# Substitutions in a minibinder against TusB

The starting design is a 92-residue minibinder set against the sulfurtransferase TusB from Gammaproteobacteria. Its second strand pairs with the target strand running from His86 to Ser89. Its first helix rests on target Ile88, Trp90 and Tyr91, and its second on the target helix spanning Tyr74 to Ser82. All structures and outcomes here are computed, and none comes from an assay.

Target sequence: MTLHLIQRSPFSNSALKDCLNIIDSQDSILLMEDGVYGLQHSLMQQTKLTAYALQEDMTARGLTSKNSIKEIDYCEFVNLCSQHQHVISWY

Starting design: SPLKIRLLLVARRDELSEEELAEIRKEAMRYAKEYPGIPVDFFGGDPDRFVRELEEELEKKGFRVKVVEVRSKEDVERAIEEAIEEKERESQ

Predicted structure:
């Protein structure tokens, strides 16, 4: 079970699309840094995967959570990483 | 009891091209699928905060955490080989 960190905007980079092409159904996605713009992208509306977004990065960009994507703070993010077998960053 | 090793691979995004980062990520993912006995993490970005915070939480869970800066897929291969050897040596 892998946690995938999306760190680039899906509007200017293929990181989210590339991740979704290889992700397993048991994996989770975390949007962080410019990846939080994924909250506004149709790719995140089409997925059924468990998804999170880092609160501090959303706040810095004036974004609010939509759909079932859960906002988490940095402490929760670190704990989430520790609960997964692997953490893979998409930059 | 068997040694629990978790390998934290870090790649500083300001020092590497997008192509180099993609190669490193692909190699890390390959090993994550092929060698499930050693959890492998890959973080591309600004790793100082991430590494400090995550290493502490993993140690509470009983892992020996190996933090390795990687600049190529060869660095990833080397780091994983060393972790496997350490785990095997300590299993005796």
């Amino acid at each position: 079970m892998t946690l995938h960190l999306i760190q680039r905007s899906p509007f200017s980079n293929s990181a989210l699309k590339d991740c979704l092409n290889i992700i397993d159904s048991q994996d989770s996605i975390l949007l962080m840094e410019d990846g939080v713009y994924g909250l506004q992208h149709s790719l995140m509306q089409q997925t059924k995967l468990t998804a999170y977004a880092l609160q501090e990065d959303m706040t810095a960009r004036g974004l609010t959570s939509k759909n079932s994507i859960k906002e988490i703070d940095y402490c929760e993010f670190v704990n989430l990483c520790s609960q997964h077998q692997h953490v893979i960053s998409w930059y | 009891s068997p040694l629990k090793i978790r390998l934290l691979l870090v790649a500083r995004r300001d020092e590497l091209s997008e192509e180099e980062l993609a190669e490193i990520r692909k190699e890390a993912m390959r090993y994550a699928k092929e060698y499930p006995g050693i959890p492998v993490d890959f973080f591309g970005g600004d790793p100082d905060r991430f590494v400090r915070e995550l290493e502490e939480e993993l140690e509470k869970k009983g892992f020996r955490v190996k933090v390795v800066e990687v600049r190529s897929k060869e660095d990833v291969e080397r780091a994983i080989e060393e972790a496997i050897e350490e785990k095997e040596r300590e299993s005796q």

Each variant is built on and compared with the template, the best design so far. Substitutions always refer to the binder.

## p.Phe43Leu

Problem: Phe43, in the pairing strand, lies against target Leu5 and Met32. How does a smaller hydrophobic side chain fare?

Solution: The variant comes out ahead in the prediction and becomes the template. Leu43 rests on target Val87 instead. Binder Phe42 adds a backbone hydrogen bond to target Ser89 and contact with Tyr91, which also bonds to the backbone of binder Ala11. Leucine may let the strand settle more snugly.

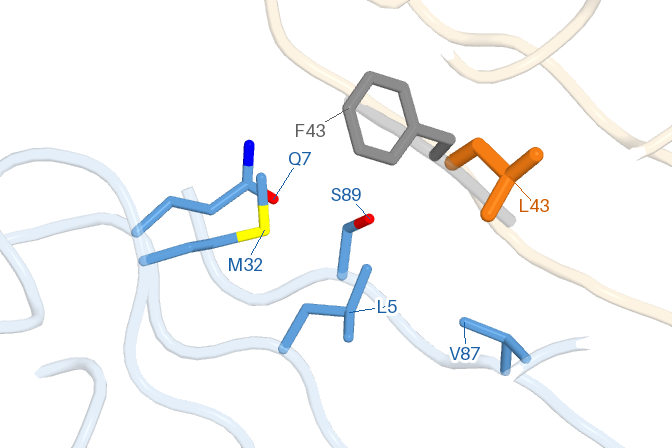
p.Phe43Leu beside target Leu5, Met32 and Val87, with the old side chain gray, the new one orange and target residues blue, as in all close-ups. Dashes in these pictures mark polar contacts in a single prediction; the text goes by what most predictions agree on, which may be fewer bonds.

## p.Pro39Gly/p.Glu53Asp

Problem: Pro39, in the pairing strand, touches target Gln85; Glu53, in the second helix, lies on target Tyr74 and Val78. What follows from trimming both?

Solution: This pair comes out ahead in the prediction and is carried forward. Asp53 keeps its packing and hydrogen-bonds to target Tyr74, while Gly39 only grazes target Gln85 and His86. Binder Pro36 and Phe50 lose some contacts. The shorter acid may meet the tyrosine better, but neither substitution is tested alone.

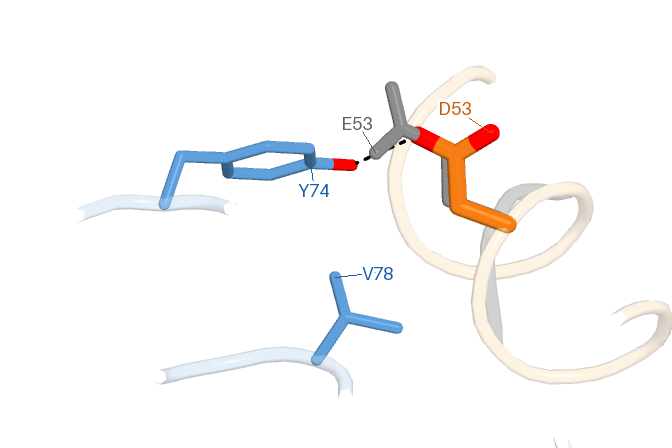
p.Glu53Asp with target Tyr74 and Val78.

## p.Arg6Pro

Problem: Arg6, in the first strand, hydrogen-bonds to the backbone of target Cys81 and His84. What does proline do here?

Solution: It comes out far behind in the prediction. Pro6 makes no lasting target contact, and binder Ala11, Val40 and Leu43 lose contacts too. Arginine probably anchors the end of the target helix, though proline, lacking a backbone NH, may also distort the binder's sheet.

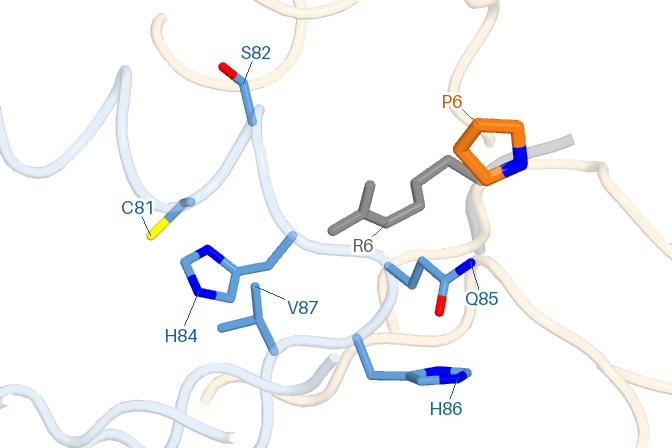
p.Arg6Pro near target Cys81 and His84.

## p.Glu57Val

Problem: Glu57, in the second helix, leans on target Val78. How does a hydrophobic replacement compare?

Solution: The prediction is essentially unchanged, so the template stays. Val57 touches the same residue, as binder Phe50 now does. The charge appears dispensable.

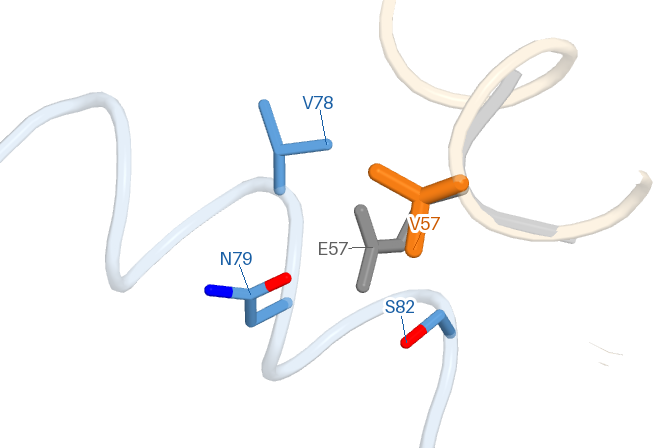
p.Glu57Val near target Val78 and Ser82.

## p.Leu21Gly/p.Leu43Tyr

Problem: Leu21, in the first helix, rests on target Tyr91, and Leu43 on target Val87. What if one shrinks while the other grows?

Solution: The variant comes out level in the prediction and is not kept. Gly21 hardly reaches target Tyr91, while Tyr43 spans target Leu5 and Val87. Binder Arg49 gains a salt bridge to target Glu56, but binder Ala11 and Arg25 lose hydrogen bonds. Gains and losses may cancel.

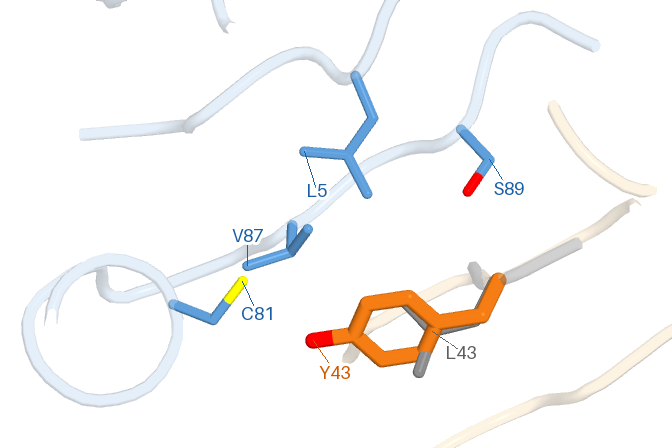
p.Leu43Tyr with target Leu5 and Val87.

## p.Gly44Ala

Problem: The backbone of Gly44, in the pairing strand, hydrogen-bonds to target Gln7 and Ser89. What does a methyl group change?

Solution: Alanine comes out ahead in the prediction and joins the template. Those bonds persist, while binder Ala11 and Phe42 lose contacts with target Tyr91, and binder Arg25 its bond to target Ser89. The contacts do not explain the gain; perhaps alanine stiffens the strand.

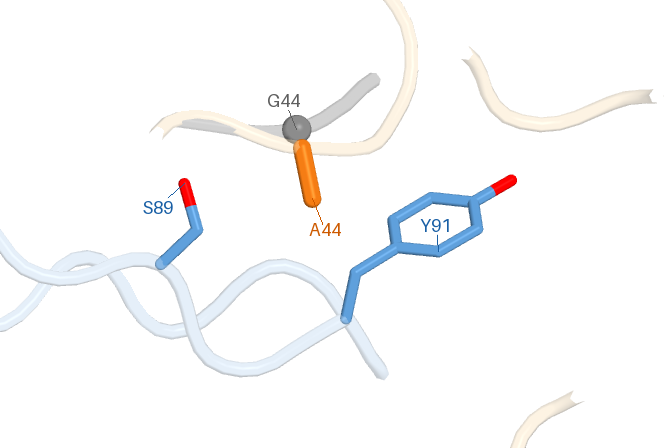
p.Gly44Ala beside target Ser89 and Tyr91.

## p.Gly37Glu

Problem: Gly37 sits in a loop with no stable target contact. Does an acid there matter?

Solution: The prediction hardly moves, and the template stands. Glu37 also stays clear of the target, which probably explains the tie.

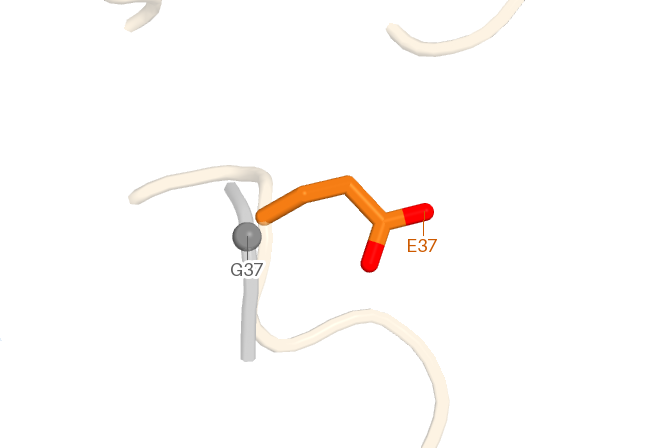
p.Gly37Glu, with no target residue close enough to draw.

## p.Phe50Leu

Problem: Phe50, in the second helix, lies against target Phe77 and Val78. How does leucine compare?

Solution: It draws level in the prediction and is not adopted. Leu50 keeps only the contact with target Phe77, so a ring seems optional.

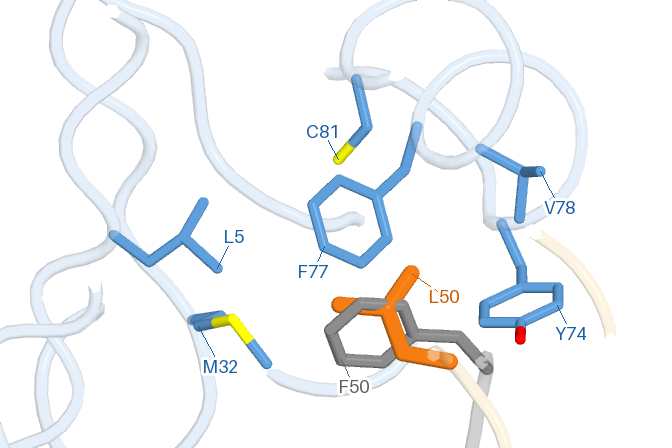
p.Phe50Leu facing target Phe77 and Val78.

## p.Glu57Lys

Problem: Glu57 touches target Val78. What does reversing its charge do?

Solution: The prediction shows no real difference, and glutamate stays. Lys57 shifts to target Ser82. Neither side chain forms a salt bridge with the target, so the sign probably matters little.

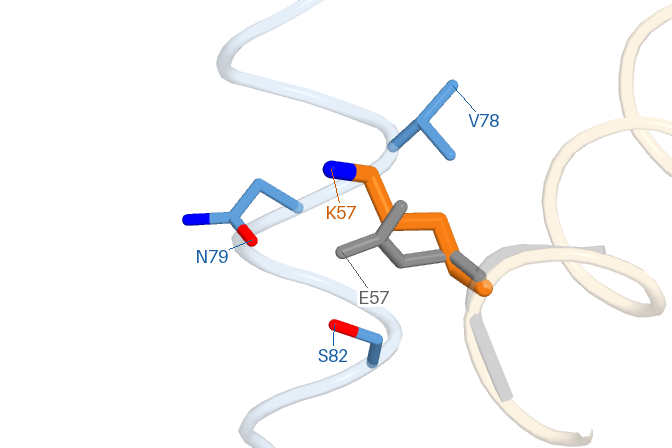
p.Glu57Lys near target Val78 and Ser82.

## p.Val40Ile/p.Phe50Leu

Problem: Val40, in the pairing strand, bonds through its backbone to target His86; Phe50 contacts target Phe77 and Val78. How do these substitutions combine?

Solution: Together they tie with the template in the prediction and are dropped. Ile40 preserves the bond, and Leu50 again touches only target Phe77. Both changes seem conservative enough to be absorbed.

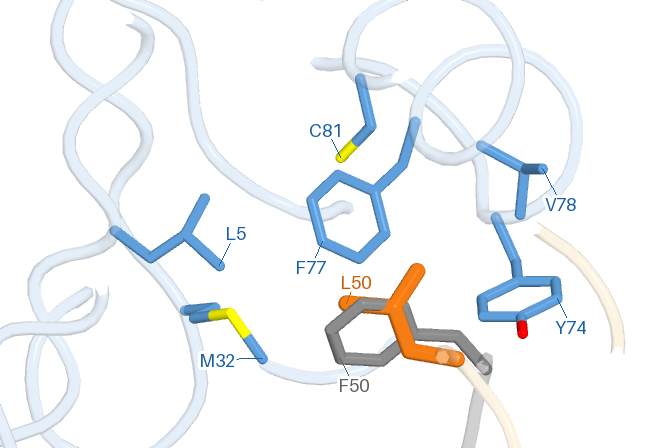
p.Phe50Leu, from the paired variant, facing target Phe77 and Val78.

## p.Val40Ile

Problem: Val40 hydrogen-bonds to target His86. What does isoleucine do alone?

Solution: It comes out neither ahead nor behind in the prediction, leaving the template intact. The bond survives, presumably because it uses the backbone and both β-branched residues suit a strand.

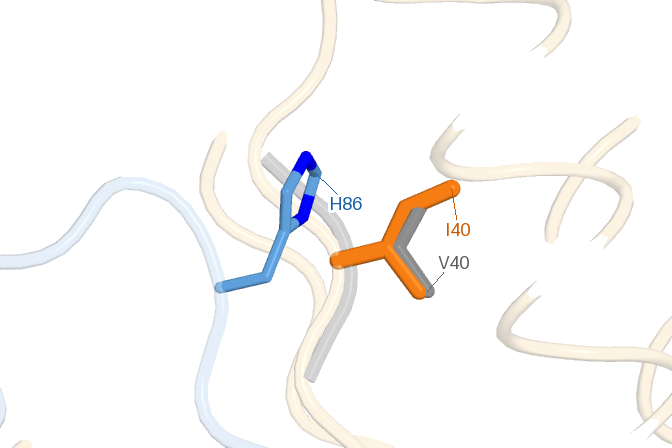
p.Val40Ile beside target His86.

## p.Arg25Met

Problem: Arg25, in the first helix, lies across target Ile88 and Trp90. How does a long, uncharged side chain fare?

Solution: Methionine comes out behind in the prediction. It touches the same residues, so the contacts leave the loss unexplained. Arginine's positive charge may be favorable near the tryptophan ring.

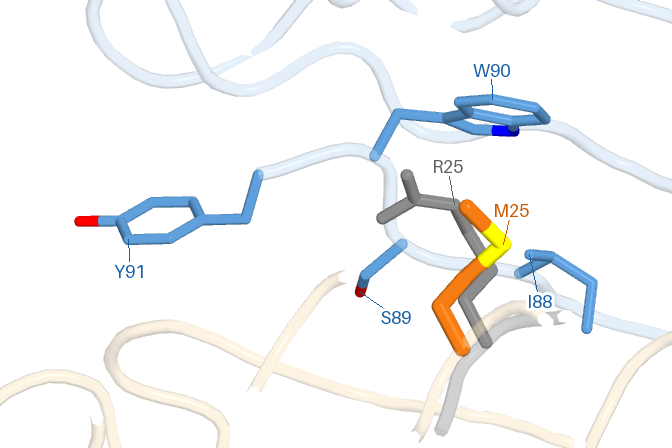
p.Arg25Met against target Ile88 and Trp90.

## p.Arg49Phe

Problem: Arg49, in the second helix, only brushes target Tyr74. What does an aromatic ring do?

Solution: The predicted result is about even, and arginine remains. Phe49 nestles against target Met32, Tyr74 and Phe77, its backbone bonding to Tyr74, while binder Arg13 gains a hydrogen bond to target Tyr91. Added contacts need not improve a design.

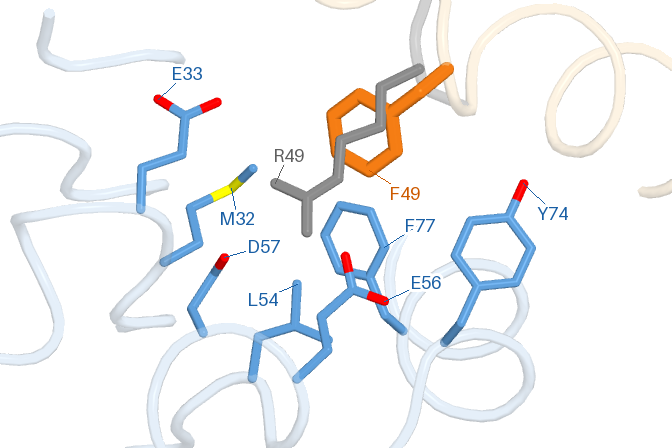
p.Arg49Phe among target Met32, Tyr74 and Phe77.

## p.Glu57Asn

Problem: Glu57 rests on target Val78. How does a shorter, neutral amide compare?

Solution: Asparagine matches the template in the prediction and is not retained. It keeps that contact, which apparently needs no particular chemistry.

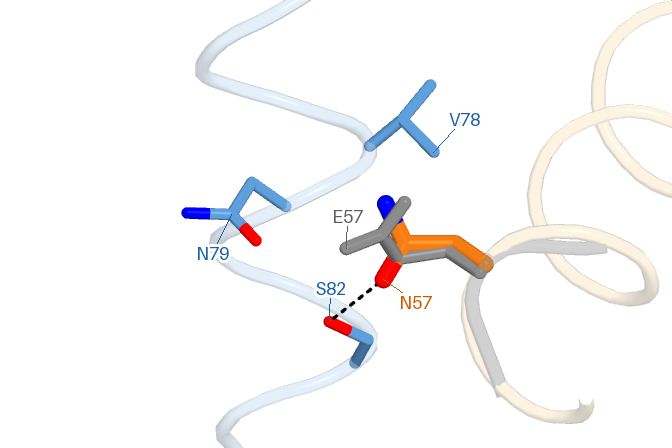
p.Glu57Asn near target Val78 and Ser82.

## p.Gly37Glu/p.Val40Ile

Problem: Gly37 is clear of the target, and Val40 bonds to target His86. What happens when both change?

Solution: The prediction again holds steady, as does the template. Glu37 finds no partner and Ile40 keeps the backbone bond, with no sign of cooperation.

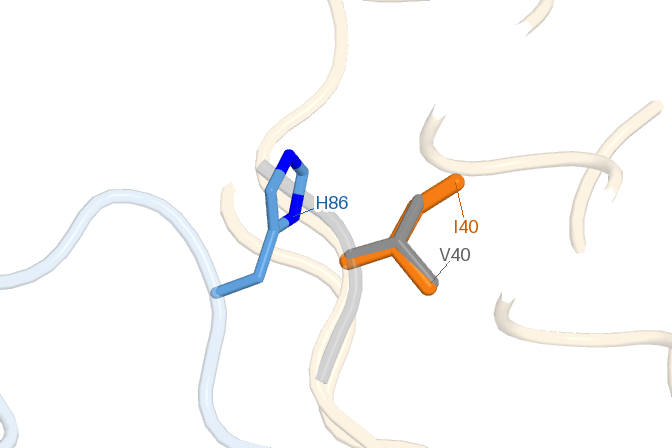
p.Val40Ile, from the paired variant, beside target His86.

## p.Glu57Ala

Problem: Glu57 contacts target Val78. What if most of its side chain goes?

Solution: Alanine comes out on a par in the prediction and is not taken up. It only skims target Val78 and Ser82, and binder Met29 loses touch with target Ile22. Position 57 seems to contribute little.

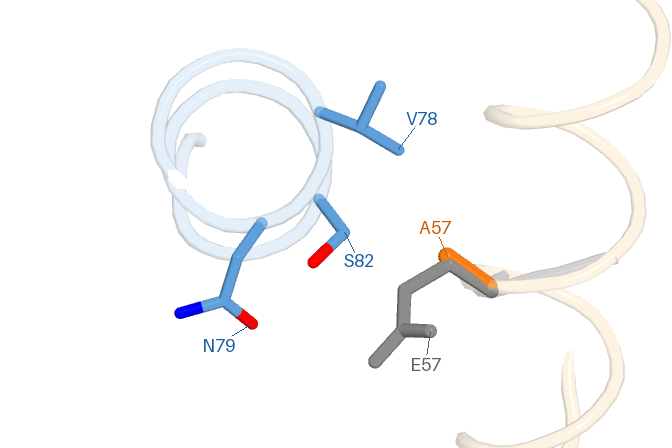
p.Glu57Ala near target Val78 and Ser82.

## p.Arg25Glu

Problem: Arg25 covers target Ile88 and Trp90. How does an acid fare in its place?

Solution: The variant comes out behind in the prediction. Glu25 keeps the packing, but binder Glu18 loses its salt bridge with target Arg8, and binder Arg13 sits near that like charge. As with methionine, the missing positive group may be responsible.

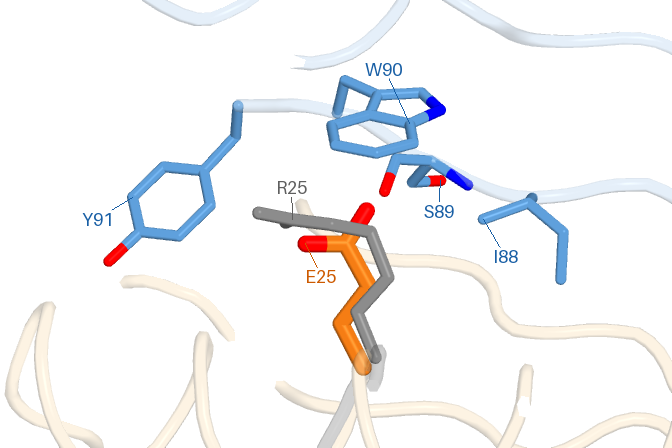
p.Arg25Glu against target Ile88 and Trp90.

## p.Arg25Phe/p.Leu43Gln

Problem: Arg25 contacts target Ile88 and Trp90, and Leu43 contacts target Val87. What do a ring and an amide do in their respective places?

Solution: The pair comes out far behind in the prediction. Phe25 keeps those contacts and adds target Tyr91, but Gln43 leaves target Val87, scarcely touching Leu5 and Ser89. Binder Met29 loses target Ile22. Removing arginine and putting a polar group at a hydrophobic site may both hurt; their effects cannot be separated.

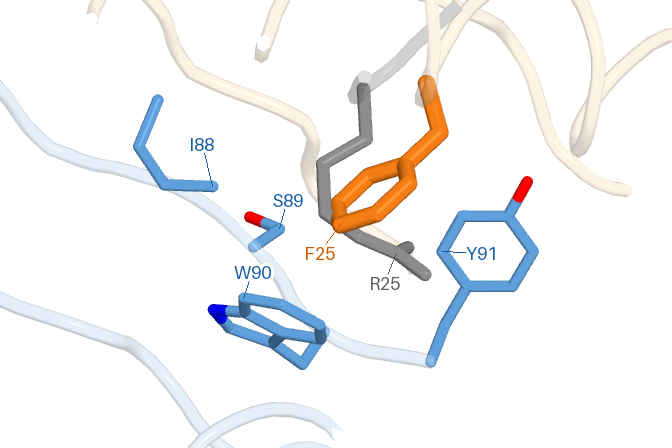
p.Arg25Phe with target Ile88, Trp90 and Tyr91.

## The resulting design

The best design carries p.Pro39Gly/p.Phe43Leu/p.Gly44Ala/p.Glu53Asp. It comes out far ahead of the start in the prediction, and its interface is modelled with confidence.

Final sequence: SPLKIRLLLVARRDELSEEELAEIRKEAMRYAKEYPGIGVDFLAGDPDRFVRDLEEELEKKGFRVKVVEVRSKEDVERAIEEAIEEKERESQ

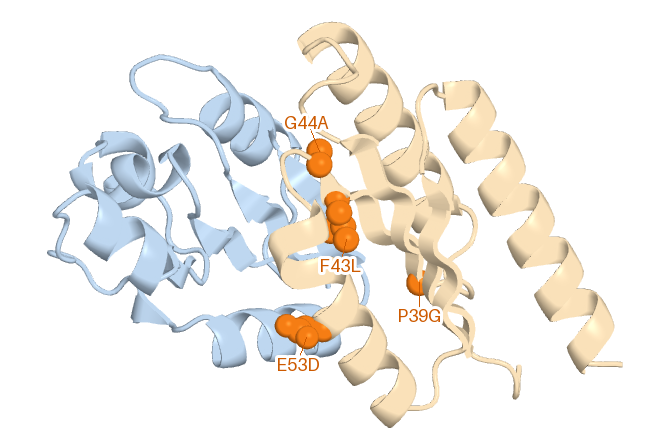
The whole final complex, with the target pale blue, the binder pale orange and side chains that differ from the start as orange spheres.

## What TusB wants from a binder

The predictions favor a strand, binder positions 40 to 44, bonded along target His86 to Ser89, with leucine over phenylalanine at 43 and alanine over glycine at 44. They favor binder Arg6 reaching the backbone of target Cys81 and His84, and binder Arg25 lying on target Ile88 and Trp90. Binder Asp53, bonded to target Tyr74, is favored together with Gly39.

Binder position 50 accepts phenylalanine or leucine against target Phe77, and positions 37, 40, 49 and 57 tolerate the replacements tried. Binder Met29 and Leu54 supply hydrophobic contacts but are never varied. The predictions argue against proline at 6, against replacing Arg25 and, less certainly, against glutamine at 43.